The target is ribosomal RNA large subunit methyltransferase H from Gammaproteobacteria, an enzyme that methylates ribosomal RNA.

Target sequence: MSQVLILAVGHRPPAWVSAACGDYLSRFGRRLKVELKEIPPARRSAGGLAAALAQEDARLLAALPDSAWPVLLDSRGEQYDSEALADAFSGWLEHGGPLALLIGGADGFGPGVRARARASWSLSRLTFPHMLARVLVAEQLYRAWSLLHKLPYHREH

The binding site spans two helices and their adjoining loops. One helix presents Trp16, Ala19, Asp23 and Tyr24, the other presents Leu132, Val135, Leu136 and Glu139, and a loop running from Leu123 to Pro129 leads into the second. The binder is a 65-residue minibinder that lays two helices of its own against this surface.

Starting binder: NEDEELERTFLDMLRTLIRIFARFMRRSNLSGEEREENRRSFMEDIREWIRLFIERMRERRLARQ

Predicted structure:
């Protein structure tokens, strides 16, 4: 079972996005099992946004282990500098089940996912393209991991 | 002020994405066609993000009266 599960709503990311995420996730190696799973977006039908979000919520929750500690990427969440994110990441990993980091689609999350969330993380108070979020998340998690374990990532640059 | 912090965060994230993309391009065994396709895709995403950022900052300035 993966120790960290990233659930990202979206499909058919640009090739560079997929490759960049894979590169960062591979750097954890055998030391931390990190997996990214894509969750299909719901169509924005005439039935409205709430129905689409409920469907995406259901797909996210079905992929979420019962024992997981879910953290949402959400513009209203907590903002962290590098050291604070490393501390938060360490704490999220210590809750006994896998850390699940959820990245919503263009319109965020519905009430079902929000009710399950245990914490929220903000990259920016302003919204930005959701497909790019997974790249930034992968990079930031590896940076945090590098700080916790004194790996050479920050020294290489 | 809050607007300056939003601008600083935006620029930091943009610089990070540019660095990541540049590394991807250096490390990849891509054909010339694949390189151009990836460059076009990256530039389209960045232009849209810049457009959205400019629009949101304009809205904030108007809301302050």
């Amino acid at each position: 079972m993966s120790q960290v599960l990233i659930l990202a709503v979206g499909h058919r990311p640009p090739a560079w996005v997929s490759a960049a995420c894979g590169d960062y996730l591979s750097r954890f190696g055998r030391r931390l099992k990190v997996e990214l799973k894509e969750i299909p977006p719901a169509r924005r039908s005439a039935g409205g946004l709430a129905a689409a979000l409920a469907q995406e919520d259901a797909r996210l929750l079905a992929a979420l282990p019962d024992s997981a500690w879910p953290v949402l990427l959400d513009s209203r969440g907590e903002q962290y500098d590098s050291e604070a994110l490393a501390d938060a990441f360490s704490g999220w990993l210590e809750h006994g089940g896998p850390l699940a980091l959820l990245i919503g689609g263009a319109d965020g999350f519905g009430p079902g996912v929000r009710a399950r969330a245990r914490a929220s993380w903000s990259l920016s108070r302003l919204t930005f393209p959701h497909m790019l979020a997974r790249v930034l998340v992968a990079e930031q998690l590896y940076r945090a991991w590098s700080l916790l374990h004194k790996l050479p990532y920050h020294r290489e640059h | 002020n809050e607007d300056e912090e939003l601008e600083r965060t935006f620029l930091d994230m943009l610089r990070t994405l540019i660095r990541i993309f540049a590394r991807f391009m250096r490390r990849s065994n891509l054909s010339g066609e694949e390189r151009e396709e990836n460059r076009r895709s990256f530039m389209e995403d960045i232009r849209e993000w810049i457009r959205l950022f400019i629009e949101r900052m304009r809205e904030r300035r108007l809301a302050r009266q």

All structures and outcomes here are computed: each verdict comes from a prediction of the complex, with no assay behind it. Every variant is made from the running best and compared with it, and changes always refer to binder positions.

R56I, applied to the starting design, yields a looser predicted binder. Arg56, on the binder's second helix, rests against Leu126 in the target's loop. Isoleucine keeps that contact, but the binder's Leu6 loses its own contact with Leu126. A hydrophobic residue looks like a natural partner for leucine, yet this position may be better served by a long, flexible side chain with a polar tip.

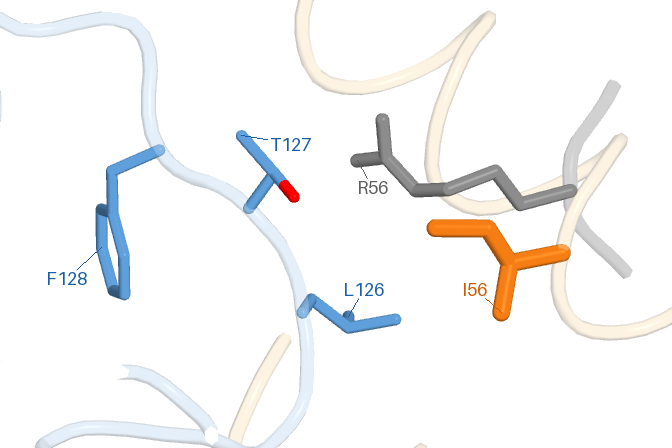
R56I beside target Leu126, Thr127 and Phe128, with the old side chain in gray, the new one in orange and target residues in blue. Here and below, any dashes link polar atoms that lie close in one sampled model; the text goes by what most predictions agree on, which may be fewer bonds.

R56K appears to boost binding in the model. Lysine trades arginine's packing on target Leu126 for a hydrogen bond to the backbone of target Arg125. The binder's Thr9 and Phe10 now pack on Leu126 and its Arg19 reaches target Arg155, although its Leu6 and Thr16 lose touch with target Arg125 and Leu136, respectively. The slimmer lysine may be able to bond with the loop while letting the first helix settle against it. This variant becomes the running best.

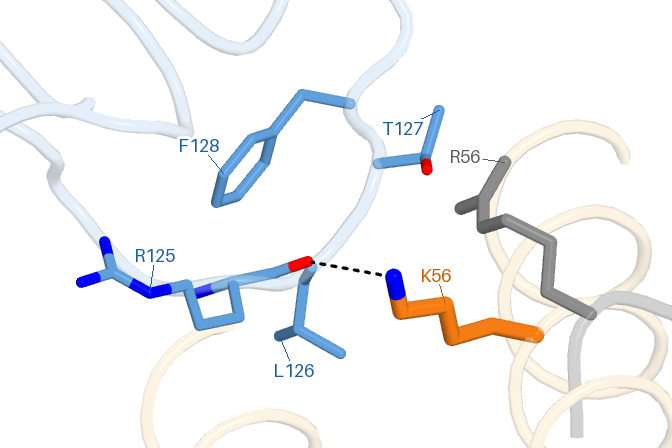
R56K with target residues Arg125 through Phe128.

L17F seems to diminish predicted affinity sharply. Leu17, on the binder's first helix, sits against the hydrophobic patch of target Leu132, Val135 and Leu136. Phenylalanine keeps the leucines but exchanges Val135 for target Trp16, and the binder's Met13 comes away from target Leu123 and Leu136. The rigid ring is probably too bulky here and disturbs the packing one turn along the helix.

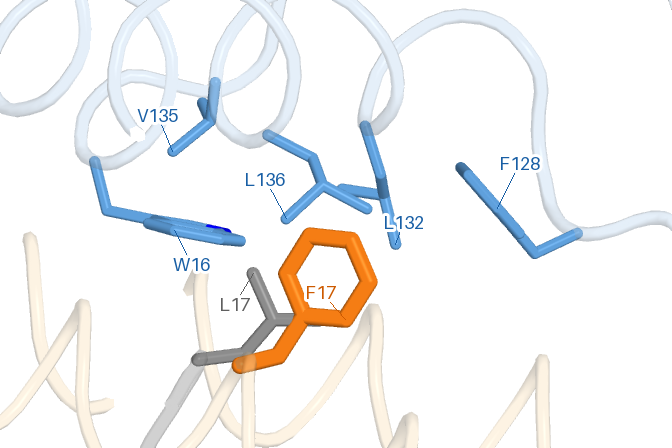
L17F among target Trp16, Phe128, Leu132, Val135 and Leu136.

F21Y yields a much looser binder in the prediction. Both rings pack on target Trp16 from the first helix, and tyrosine differs only by a hydroxyl. Farther off, binder Thr9, Met13 and Glu48 lose their contacts with target Leu126, Leu136 and Pro129, respectively. The hydroxyl may lack room or a hydrogen-bonding partner, which would make even this small addition costly.

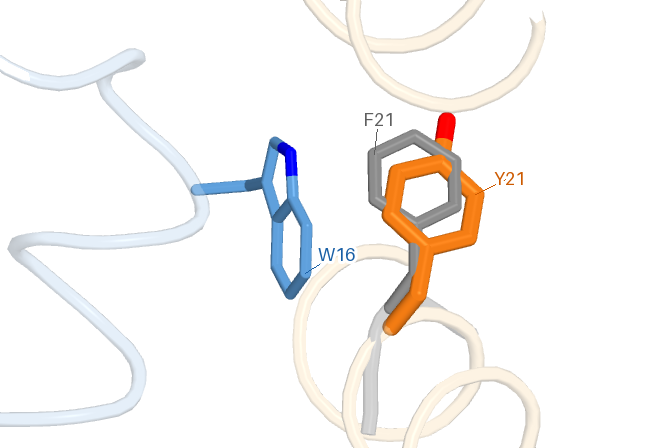
F21Y next to target Trp16.

R27Y appears to be neutral for predicted binding. Neither arginine nor tyrosine makes a lasting contact with the target from this spot on the first helix, so the indifference is unsurprising. The running best keeps its arginine.

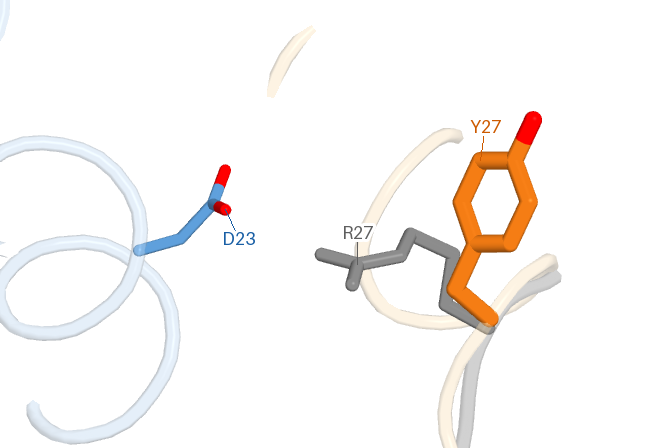
R27Y with target Asp23.

F10M seems to lower the modelled affinity. Methionine packs on target Leu126 from the first helix just as Phe10 does, and no other contact shifts. The contacts alone do not explain the loss, though a flexible chain may cover the leucine less well than a broad, flat ring.

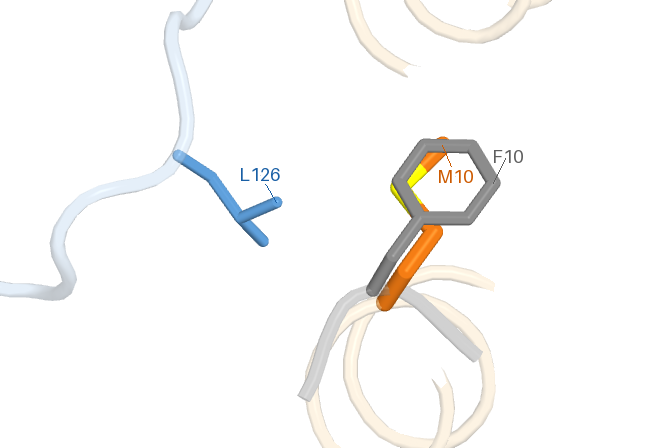
F10M beside target Leu126.

N38V is predicted to yield a far looser binder. Asn38, on the second helix, makes a hydrogen bond to the backbone of target Trp16. Valine can pack on that residue but has no polar group to supply the bond. The first helix also adjusts, with Thr9 and Phe10 leaving target Leu126. The hydrogen bond probably helps fix the binder's position in a way that nonpolar contact cannot.

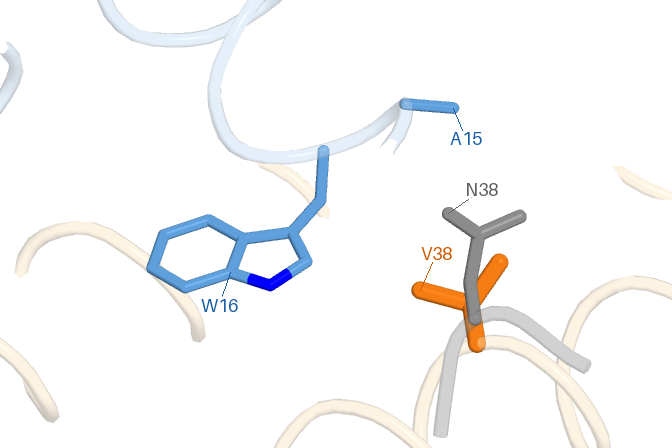
N38V near target Ala15 and Trp16.

L52M appears to compromise binding in the model. Leu52, on the second helix, lies against Thr127 and Pro129 of the target's loop. Methionine keeps both and also reaches Phe128, while binder Met13 loses target Leu136 and binder Arg19 loses target Arg155. Touching more of the loop need not mean fitting it better, and the compact, branched leucine may simply be the closer match.

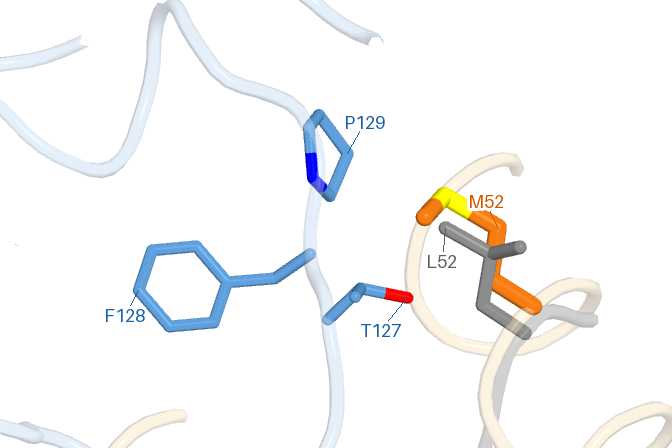
L52M against target Thr127, Phe128 and Pro129.

L52Q also seems to diminish predicted affinity. Glutamine gives up the packing on target Thr127 and only grazes Pro129, and binder Thr9 and Phe10 slip off target Leu126. A new salt bridge between binder Arg19 and target Glu139 is not enough to compensate. Taken with the methionine result, this suggests that position 52 needs both the nonpolar character and the shape of leucine.

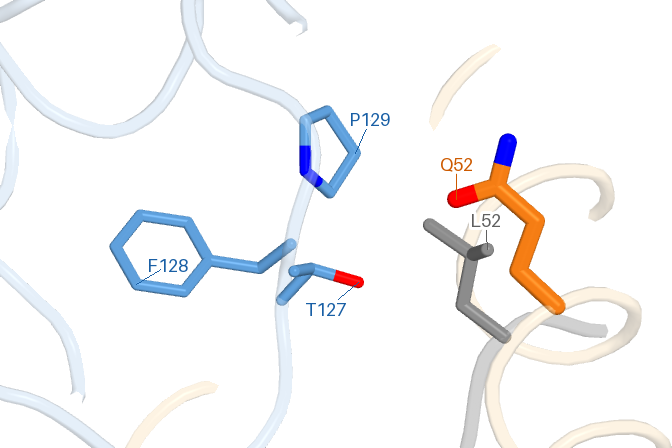
L52Q against target Thr127, Phe128 and Pro129.

D12L yields a looser computed binder. Asp12, on the first helix, just brushes Arg155 in the target's C-terminal tail, and leucine just brushes His157 instead. Elsewhere, binder Lys56 loses its hydrogen bond, and binder Thr9 and Glu48 lose their packing on the loop. Leucine finds little to bury itself against, and the change may remove a mild attraction between the aspartate and the target's arginine.

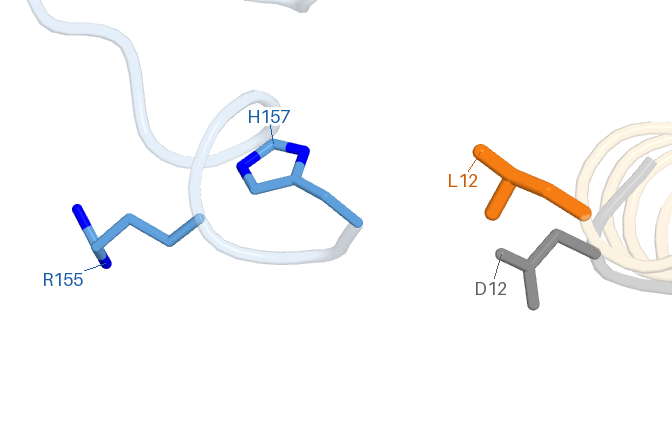
D12L near target Arg155 and His157.

F10Y appears to weaken predicted binding. Tyrosine still packs on target Leu126, and binder Asp45 gains a hydrogen bond to target Trp16. However, binder Thr9, Met13 and Leu17 lose contact with target Leu126, Leu136 and Leu132, respectively. Since methionine also falls short here, the position seems to prefer a side chain that is both aromatic and wholly nonpolar.

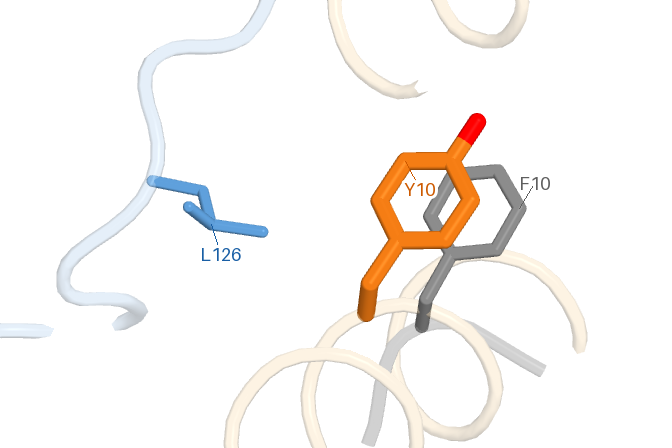
F10Y beside target Leu126.

R19Q seems to reduce affinity in the model. Arg19, on the first helix, packs on target Arg155, whereas glutamine makes only glancing contact with Arg155, Glu156 and His157. The Lys56 hydrogen bond disappears, as does the binder's packing of Thr9 on target Leu126 and Met13 on target Leu136. Removing a positive charge near target arginines might sound helpful, but arginines can stack on one another, and the acidic target Glu139 is also close by.

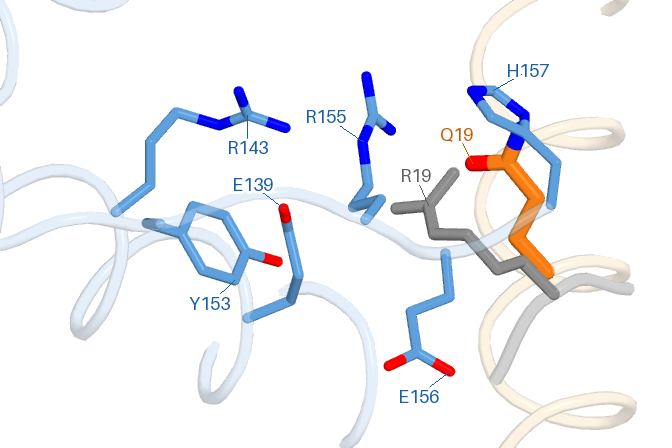
R19Q with target Glu139, Arg143, Tyr153, Arg155, Glu156 and His157.

F42V yields a much looser predicted binder. Phe42 packs on target Trp16 from the second helix, and valine still touches it, though with a far smaller side chain. Binder Leu17 picks up Trp16 and lets go of target Val135, while binder Trp49 loses its hydrogen bond to the backbone of target Thr127. A plausible reading is that removing the ring leaves a gap, and the neighbors shift to fill it at the expense of their own contacts.

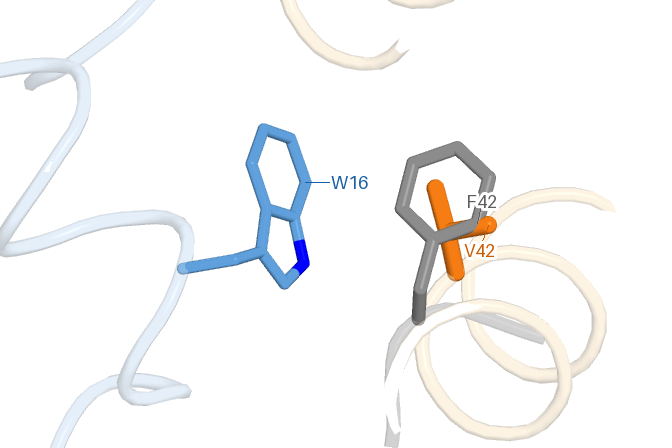
F42V next to target Trp16.

M13L appears to compromise modelled binding. Met13, on the first helix, bridges the target's loop and helix by touching Leu123, Phe128 and Leu136. Leucine keeps only Leu123, and binder Thr9, Phe10 and Leu17 also lose packing on target Leu126 or Val135. Methionine's long, unbranched chain probably reaches into a recess that leucine cannot fill, so these similar residues are not interchangeable.

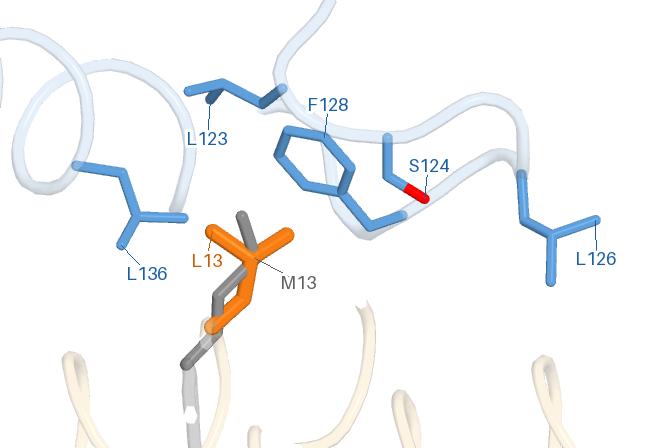
M13L among target Leu123, Ser124, Leu126, Phe128 and Leu136.

F10A seems to diminish predicted affinity greatly. Alanine hardly reaches target Leu126, binder Thr9 comes off that residue too, and the hydrogen bonds from binder Trp49 and Lys56 to the loop backbone both vanish. Methionine and tyrosine, which keep the Leu126 contact, cost less. Bulk at position 10 therefore seems to support the binder's wider hold on the loop, with phenylalanine the best fit of those tried.

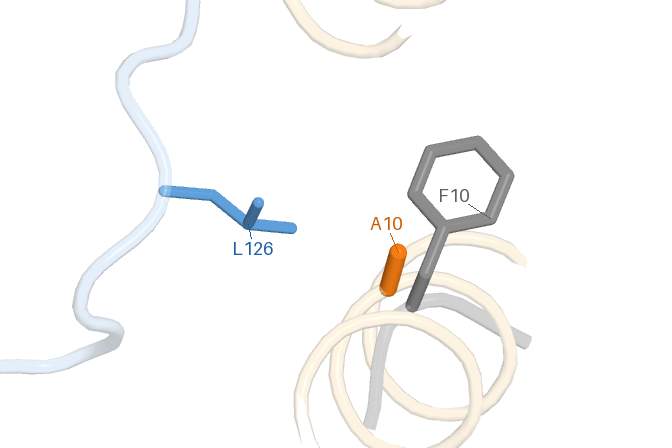
F10A beside target Leu126.

T16I yields a tighter predicted binder. Thr16, on the binder's first helix, packs on target Glu139, and isoleucine does the same. Binder Leu6 regains target Arg125, while binder Arg19 leaves target Arg155. These shifts do not clearly account for the gain. Isoleucine keeps threonine's branched shape while adding nonpolar surface, which may suit the carbon portion of the glutamate side chain. This variant becomes the running best.

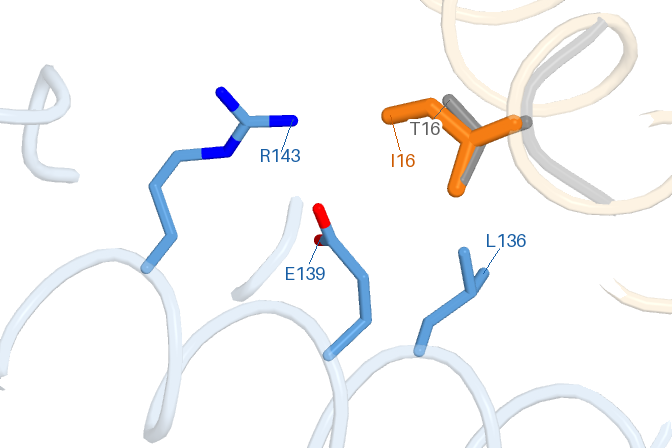
T16I with target Leu136, Glu139 and Arg143.

L52M, now made alongside Lys56 and Ile16, again appears to compromise predicted binding. Methionine once more adds target Phe128 to the Thr127 and Pro129 contacts, but this time nothing else shifts. The distant contacts lost earlier are thus unlikely to be the whole explanation. The cost may lie in methionine's own fit or flexibility.

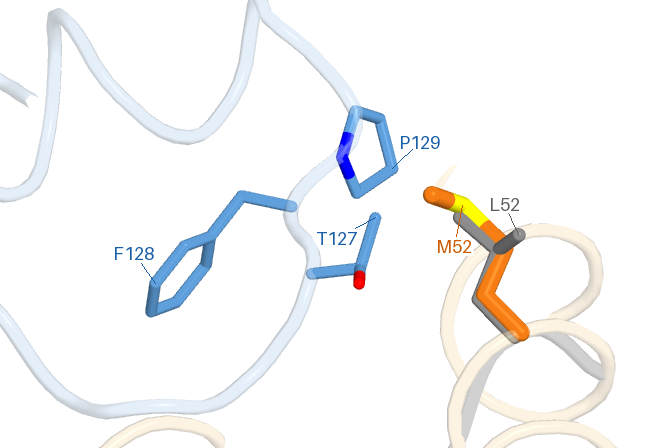
L52M in the Ile16 background, against target Thr127, Phe128 and Pro129.

The best design overall carries R56K and T16I. It is predicted to bind better than the starting design, and its interface is modelled with confidence.

Final binder: NEDEELERTFLDMLRILIRIFARFMRRSNLSGEEREENRRSFMEDIREWIRLFIEKMRERRLARQ

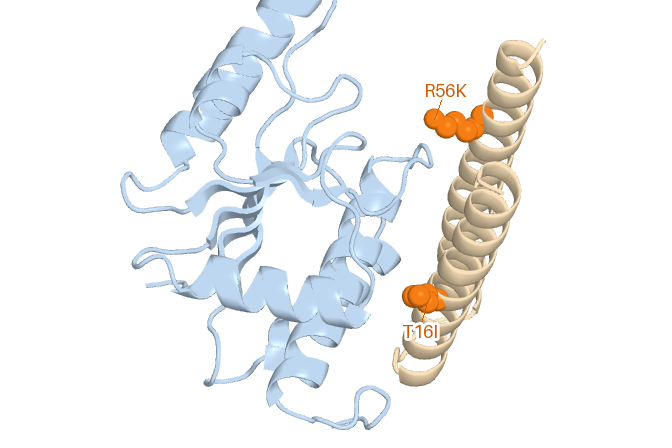
The whole final complex, with the target in pale blue, the binder in pale orange and the changed side chains, Ile16 and Lys56, as orange spheres.

The predictions favor a binder that fits closely around target Trp16, the neighboring hydrophobic helix face and the loop. At Trp16, they favor phenylalanines at binder positions 21 and 42 and an asparagine at 38 that bonds to the backbone. On the helix face, they favor leucine at 17, the long reach of methionine at 13 and isoleucine at 16, against target Glu139. Along the loop, they favor phenylalanine at 10 on target Leu126, leucine at 52 on target Thr127 and Pro129, and lysine at 56 bonding to the backbone of target Arg125. Binder Ile20, Phe24, Trp49 and Phe53 also pack in the modelled interface, though no variant tests them.

The changes to avoid most, by these predictions, are shrinking the rings at binder positions 10 and 42, putting a ring at 17, adding a hydroxyl at 21 and giving up the hydrogen bond at 38. Near the target's tail, the charged Asp12 and Arg19 of the binder fare better than the uncharged replacements tried, while position 27 accepts tyrosine without benefit. Across the site, the predictions favor nonpolar side chains of the right size and shape, together with polar groups placed to meet the target's backbone.